Target, a phosphopantetheine-binding protein from Thermodesulfobacteriota: MDVFQGIRESLTEILDVDTEEITPETYLMRDLGAESIDQLELSVALNARFGIEINDDQLFLRTLRACLNEAAEHRGDAAVHLGERFPFLGRDRIGEVLATLDGGPVLKVKDLVAYTSWRLGTGR

Starting nanobody, numbered sequentially along its chain: QVQLQESGGGLVQAGGSLRLSCAASGRTISDLAMGWFRQAPGKEREFVAAISISGSFTKYVDSVKGRFTISRDNSKNTVYLEMNSLKPEDTAVYYCGARERRSGTLDSLENYDYWGQGTQVTVSS

Predicted structure:
Amino acid sequence: MDVFQGIRESLTEILDVDTEEITPETYLMRDLGAESIDQLELSVALNARFGIEINDDQLFLRTLRACLNEAAEHRGDAAVHLGERFPFLGRDRIGEVLATLDGGPVLKVKDLVAYTSWRLGTGR
Amino acid sequence: QVQLQESGGGLVQAGGSLRLSCAASGRTISDLAMGWFRQAPGKEREFVAAISISGSFTKYVDSVKGRFTISRDNSKNTVYLEMNSLKPEDTAVYYCGARERRSGTLDSLENYDYWGQGTQVTVSS
């Protein structure tokens, strides 16, 4: 099963959007307007489709701002803190996240793919 | 609550180029998906191009792919349609639309909440 394809199918069904609108670079909130109920439905769908238990705080980057505040409070490196909290994000993606925070919620479809692939690889 | 004003239309010879602008006022377009539609005499308004809120996705009707480019500049609160290699079949009134909703397809006019008054493009042979 192609992870990206499975996520795209789930998002299309949950959000009633054109499949073409779902690319790795598509923003879940900024582009598609996903709300908390949509995120819950997606979490359930990914659990059912891929057989993985979902940590919503990680999958949806919900603790991102808290993580950055902790880094600043302890005078730590923001990128290091993000990498520890969100191990599925690569170095380049973390850099992109830090560079685009001012544009609103940063979660992209490729982050959902990365999380899901990471969980599948850890046997969870 | 957003007003849209198209400009840049006019008469051009086949093979020529035009750049349409859609200036928004009343609110920022930074959280709106934007689209261009056109209506030729005696025809229904048809989809031309659309761009997502972030600009991460664009879509075009097949007849304009490779010739037209949609773009947005949120700092100027403006959306553009660059039209190259124009054909007489491109003759129409071009309308800018804005979509506040985040569901539904970008190529369906019923999913757009705000419209401009249109600008005429006439391509002579």
């Amino acid at each position: 099963m192609d992870v990206f394809q499975g996520i795209r199918e789930s998002l299309t069904e949950i959000l009633d959007v054109d499949t073409e609108e779902i690319t790795p670079e598509t923003y879940l909130m900024r582009d598609l307007g996903a709300e908390s109920i949509d995120q819950l439905e997606l979490s359930v769908a990914l659990n059912a489709r891929f057989g993985i238990e979902i940590n919503d705080d990680q999958l949806f980057l919900r603790t991102l701002r808290a993580c950055l505040n902790e880094a600043a409070e302890h005078r730590g490196d923001a990128a290091v803190h993000l990498g520890e909290r969100f191990p599925f994000l690569g170095r380049d993606r973390i850099g992109e996240v830090l560079a685009t925070l001012d544009g609103g919620p940063v979660l992209k479809v490729k982050d959902l793919v990365a999380y899901t692939s990471w969980r599948l690889g850890t046997g969870r | 609550q957003v007003q849209l004003q198209e400009s840049g239309g006019g008469l051009v010879q086949a093979g020529g180029s035009l750049r349409l602008s859609c200036a928004a006022s009343g609110r920022t377009i930074s959280d709106l998906a934007m689209g261009w539609f056109r209506q030729a005499p005696g025809k229904e308004r048809e989809f031309v191009a659309a761009i997502s809120i972030s600009g991460s996705f664009t879509k075009y009707v097949d007849s304009v792919k490779g010739r037209f480019t949609i773009s947005r500049d949120n700092s100027k609160n403006t959306v553009y349609l660059e039209m190259n290699s124009l054909k007489p079949e491109d003759t129409a009134v071009y309308y800018c639309g804005a979509r506040e909703r985040r569901s539904g397809t970008l190529d369906s006019l019923e999913n757009y909440d705000y419209w401009g008054q249109g600008t005429q493009v006439t391509v002579s042979s």

All structures and binding effects here were computed, not measured.

## Mutant 1: S54D, F57S, S103G

With S54D, F57S and S103G, predicted binding weakened sharply. In the binder's CDR2 loop, Ser54 had hydrogen-bonded to target Asp31 and Phe57 had rested against target Glu20 and Glu21, while Ser103 in CDR3 only grazed the surface. The mutant had no reliable pose. An aspartate beside target Asp31 may have been repelled, but we couldn't separate the three swaps.

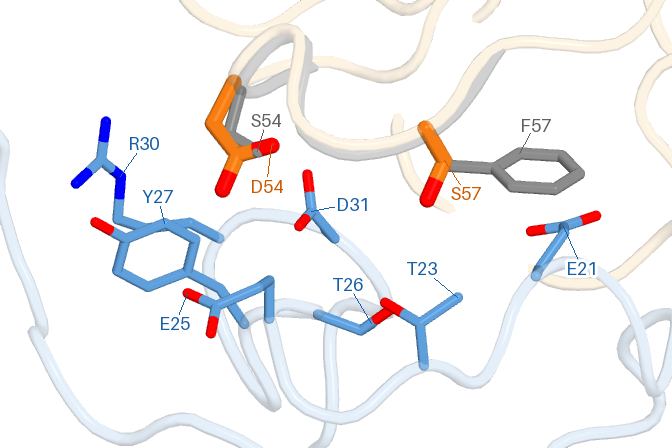
S54D and F57S overlaid on the earlier pose near target Glu21, Tyr27 and Asp31, with old side chains gray, new ones orange and target residues blue. Throughout, dashed lines are the polar contacts of just the one model drawn; the discussion ignores those that don't recur across predictions.

## Mutant 2: R102A

Modelling placed R102A below the best design so far, still the starting nanobody. Binder Arg102 had lain against target Leu32 and Gly33. With alanine, the binder's placement became uncertain, perhaps because it had relied on that packing.

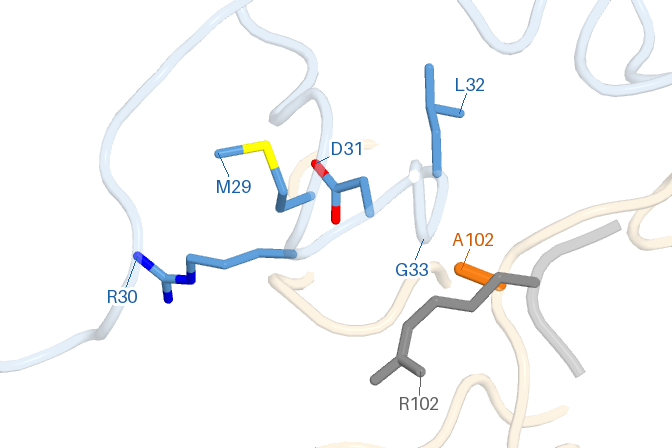
R102A beside target Leu32 and Gly33.

## Mutant 3: F57R, S103T, G104N

F57R, S103T and G104N appeared to impair predicted binding severely, and no dependable pose emerged. The binder gave up its ring against target Glu20 and Glu21, along with the glycine whose backbone had hydrogen-bonded to that of target Asp16. Glycine permits unusual backbone shapes, so either loss could have mattered.

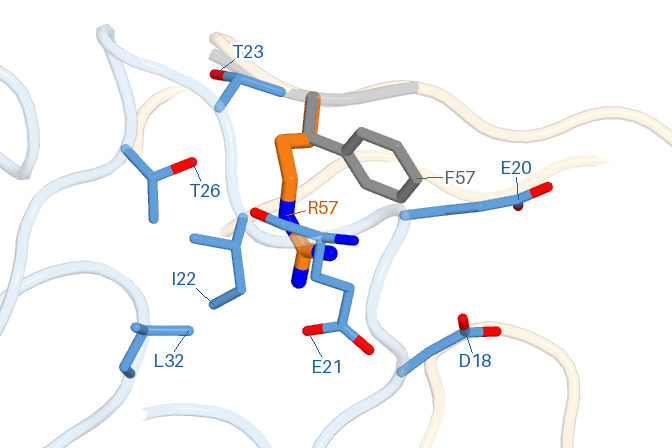
F57R overlaid on the earlier pose near target Glu20 and Glu21.

## Mutant 4: S52Y

The next swap was S52Y, and the predicted hold on the target was looser. Binder Ser52 had only brushed target Asp31. Tyrosine left the complex ill-defined, suggesting too little room for a ring.

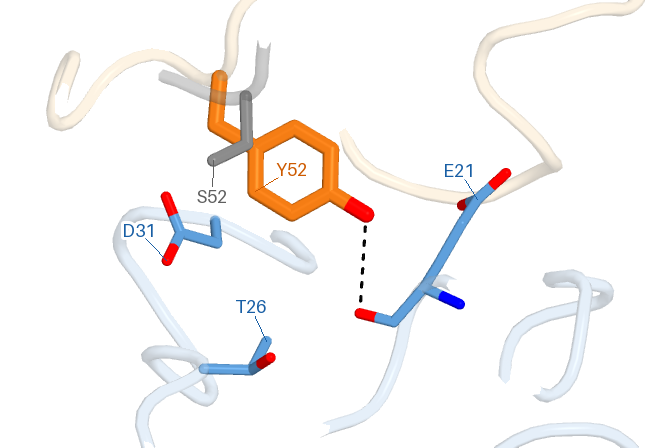
S52Y near target Glu21, Thr26 and Asp31.

## Mutant 5: I53F, S54E, S56T

It seemed that I53F, S54E and S56T were highly unfavorable to modelled binding. Binder Ile53 had leaned on target Arg30, and both serines had hydrogen-bonded to target Asp31. No convincing pose remained, possibly because of added bulk and a negative charge facing that aspartate.

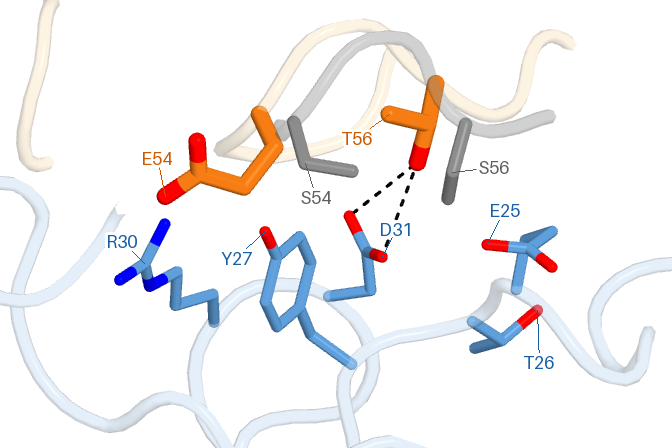
S54E and S56T near target Glu25, Tyr27 and Asp31.

## Mutant 6: S52K

With S52K, predicted binding fell steeply. You might have expected lysine to pair with target Asp31, which the binder's serine had hardly reached. Yet the mutant couldn't be placed reliably, so length may have counted for more than charge.

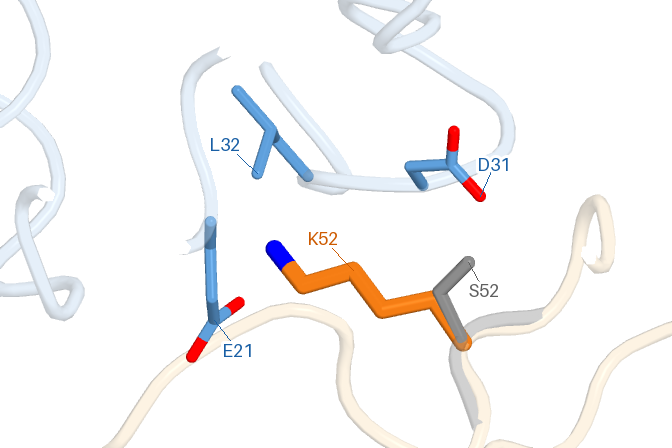
S52K overlaid on the earlier pose near target Glu21, Asp31 and Leu32.

## Mutant 7: I53A, S54T

The calculation put I53A with S54T above the best design so far, and both were carried forward. Binder Ala53 largely let go of target Arg30. Binder Thr54, however, kept the serine's backbone and side-chain hydrogen bonds to target Asp31 and extended its packing from target Tyr27 to Arg30 and Asp31. Threonine's extra methyl plausibly added contact while preserving the hydroxyl, though neither swap was tested alone.

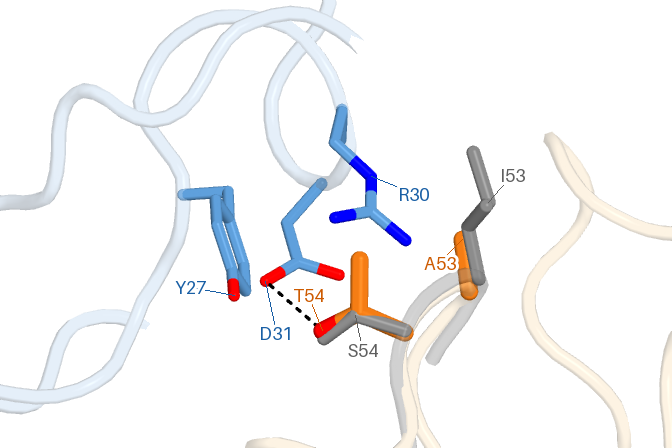
I53A and S54T beside target Tyr27, Arg30 and Asp31.

## Mutant 8: F57I, R99L, L106I

F57I, R99L and L106I appeared to damage predicted binding badly. All three original binder residues had met target Glu21, Arg99 through a salt bridge and the others through packing. Disturbing them together may explain why no trustworthy pose was found.

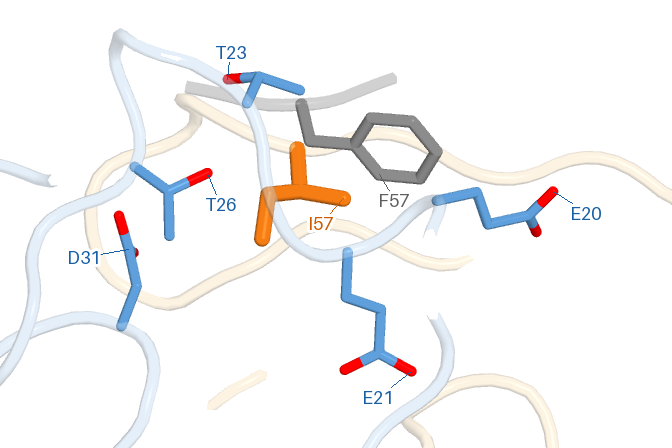
F57I near target Glu20 and Glu21.

## Mutant 9: S56W

Here the swap was S56W, and the computed grip was far looser. Binder Ser56 had sat against target Glu25 and hydrogen-bonded to target Asp31. Tryptophan, which lacks the hydroxyl and was probably too large, left the pose unresolved.

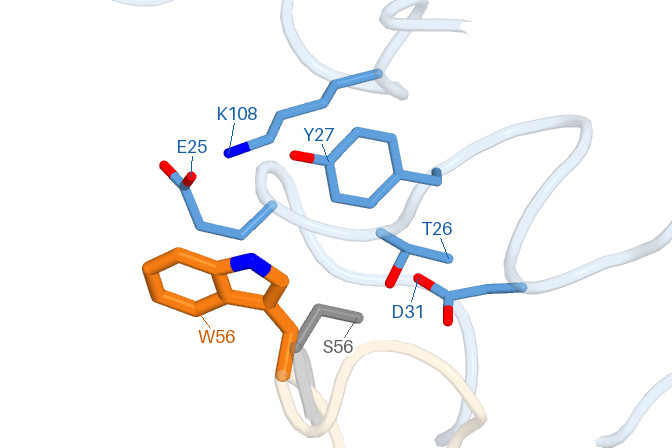
S56W near target Glu25, Tyr27 and Asp31.

## Mutant 10: A53R, T54I, S56D

Placed in the best design so far, A53R, T54I and S56D seemed very unfavorable to predicted binding. The binder lost both hydroxyls that had bonded to target Asp31 and gained a negative charge nearby. Either could account for the lack of a clear pose, as could the larger side chain at 53.

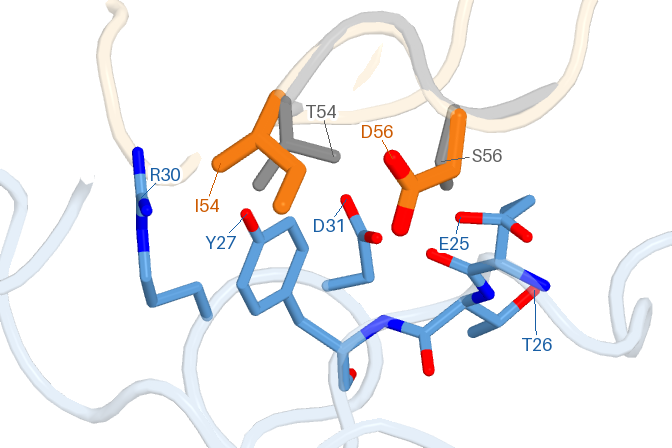
T54I and S56D overlaid on the earlier pose near target Glu25, Tyr27 and Asp31.

## Mutant 11: F57Y

With F57Y, predicted binding held about steady, and the swap wasn't kept. Tyrosine covered target Glu20 and Glu21 as phenylalanine had, but the pose shifted. Binder Lys59 traded its salt bridge with target Glu20 for one with Asp18, binder Ser103 gained a hydrogen bond to the backbone of target Leu15, and binder Ser56 left target Glu25. Gains and losses apparently cancelled.

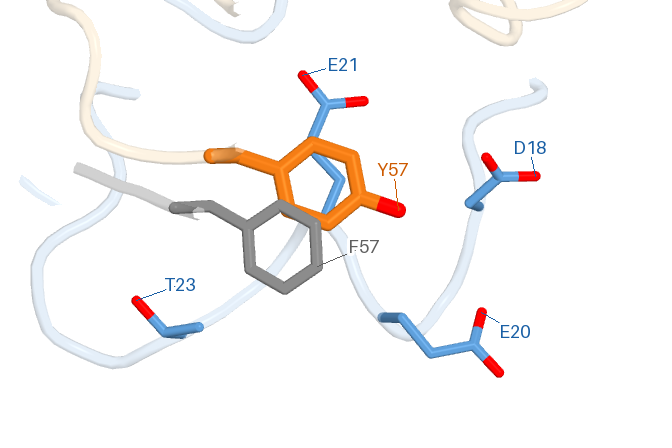
F57Y near target Asp18, Glu20 and Glu21.

## Mutant 12: F57T

Modelling ranked F57T below the best design so far. Threonine still touched target Glu21 but no longer Glu20, and binder Arg99 lost its salt bridge to target Glu21. Binder Lys59 gained bridges to target Asp18 and Glu21, and binder Ser52 a hydrogen bond to target Asp31, but these seemingly couldn't replace the ring.

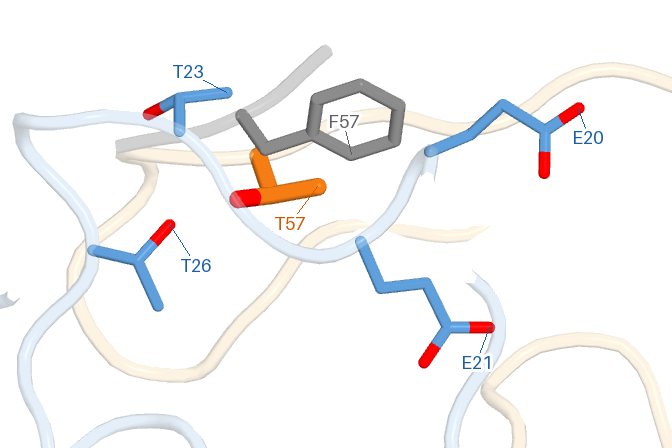
F57T near target Glu20 and Glu21.

## Mutant 13: R102L, T105N, L106V

R102L, T105N and L106V appeared to weaken computed binding greatly. Binder Leu102 stayed against target Leu32 but lacked arginine's hydrogen bond to its backbone. Binder Asn105 scarcely reached target Asp18, where threonine had packed, while the smaller Val106 still met target Glu21. Several modest losses along CDR3 may have added up.

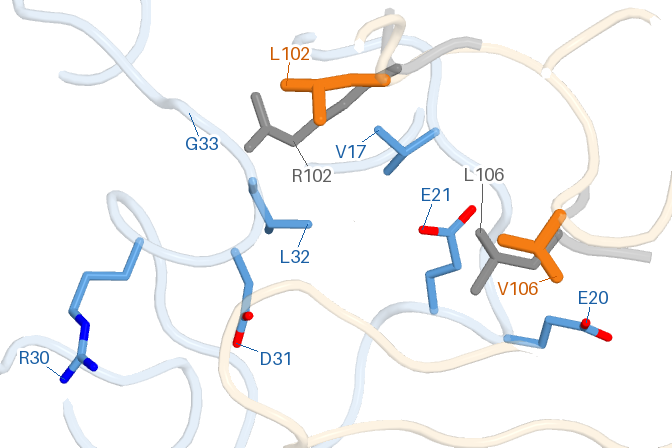
R102L and L106V near target Glu21, Leu32 and Gly33.

## Mutant 14: L106I

Then came L106I alone, and the predicted hold was tighter, so it was carried forward. Leucine and isoleucine both rested on target Glu21, so the contacts didn't explain the gain. Notice that this swap had also been in mutant 8, where its companions presumably masked any benefit.

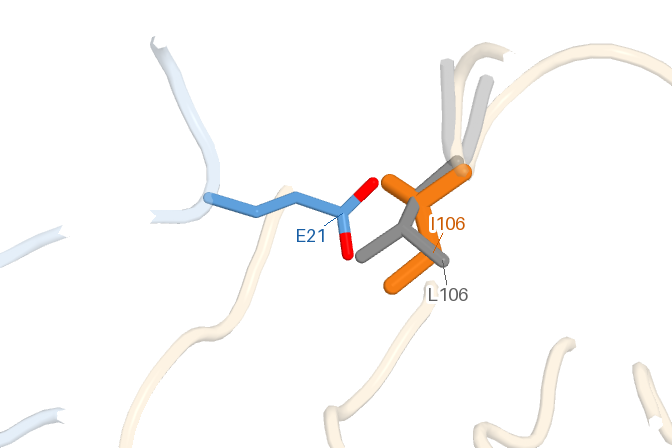
L106I beside target Glu21.

## Mutant 15: S52H, T54K

It seemed that S52H and T54K were strongly unfavorable to modelled binding. Lysine removed the hydroxyl of binder Thr54, which had bonded to target Asp31, and histidine put a ring where binder Ser52 had skimmed that same residue. The pose became uncertain, perhaps through crowding.

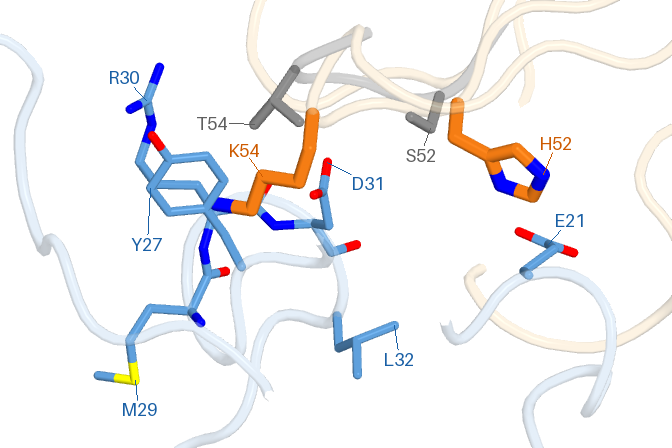
S52H and T54K overlaid on the earlier pose near target Tyr27, Arg30 and Asp31.

## Mutant 16: D31N, S52V, R102A

With D31N, S52V and R102A, predicted binding improved, and all three were kept. The binder's own Asp31, in CDR1, had made no steady contact, and as asparagine it just brushed target Arg30. Binder Val52 packed against target Asp31, which serine had only grazed. Binder Ala102 kept target Leu32 but lost Gly33, while binder Ser103 gained a hydrogen bond to target Asp16 and Gly104 recovered its backbone bond there.

Remember that R102A alone had hurt the starting design. Its effect may have depended on the surrounding sequence, or the other swaps may have outweighed it.

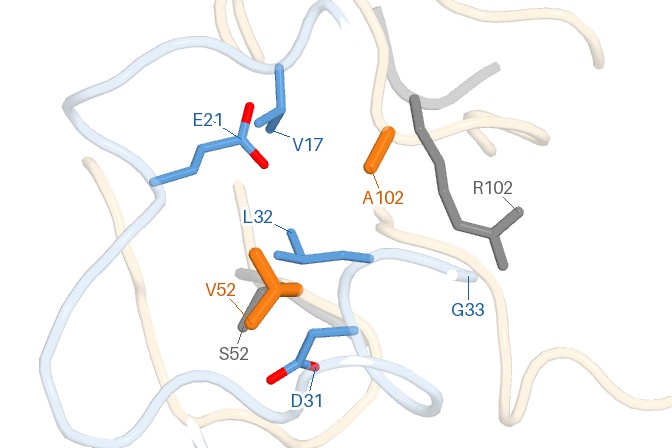
S52V and R102A near target Asp31, Leu32 and Gly33.

## What the predictions favored

Mutant 16 was the best overall, predicted to bind far better than the start, and it carried D31N, S52V, I53A, S54T, R102A and L106I: QVQLQESGGGLVQAGGSLRLSCAASGRTISNLAMGWFRQAPGKEREFVAAIVATGSFTKYVDSVKGRFTISRDNSKNTVYLEMNSLKPEDTAVYYCGARERASGTIDSLENYDYWGQGTQVTVSS

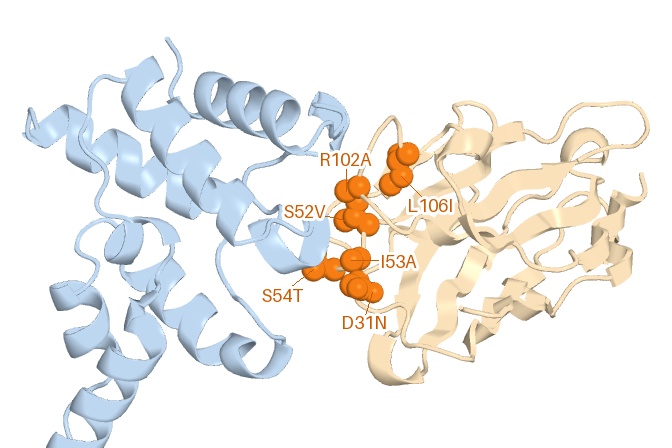
The whole final complex, with the target pale blue, the binder pale orange and side chains that differ from the start as orange spheres.

So what did this largely acidic site want from a binder? Around target Asp31, the predictions favored compact CDR2 side chains: valine at 52 for packing, and threonine at 54 and serine at 56 for hydrogen bonds. Over target Glu20 and Glu21, they favored an aromatic ring at binder position 57 and isoleucine at 106, alongside salt bridges from Lys59 and Arg99. In CDR3, Ser103 and Gly104 hydrogen-bonded to target Asp16, Thr105 rested on target Asp18, and alanine at 102 sufficed against target Leu32 in the final setting.

The things to avoid, with the caution that many were tried only in combination, were bulky or charged residues at binder positions 52, 54 and 56, and loss of the ring at 57. Even against so acidic a surface, no mutant that introduced a lysine or arginine was predicted to bind better.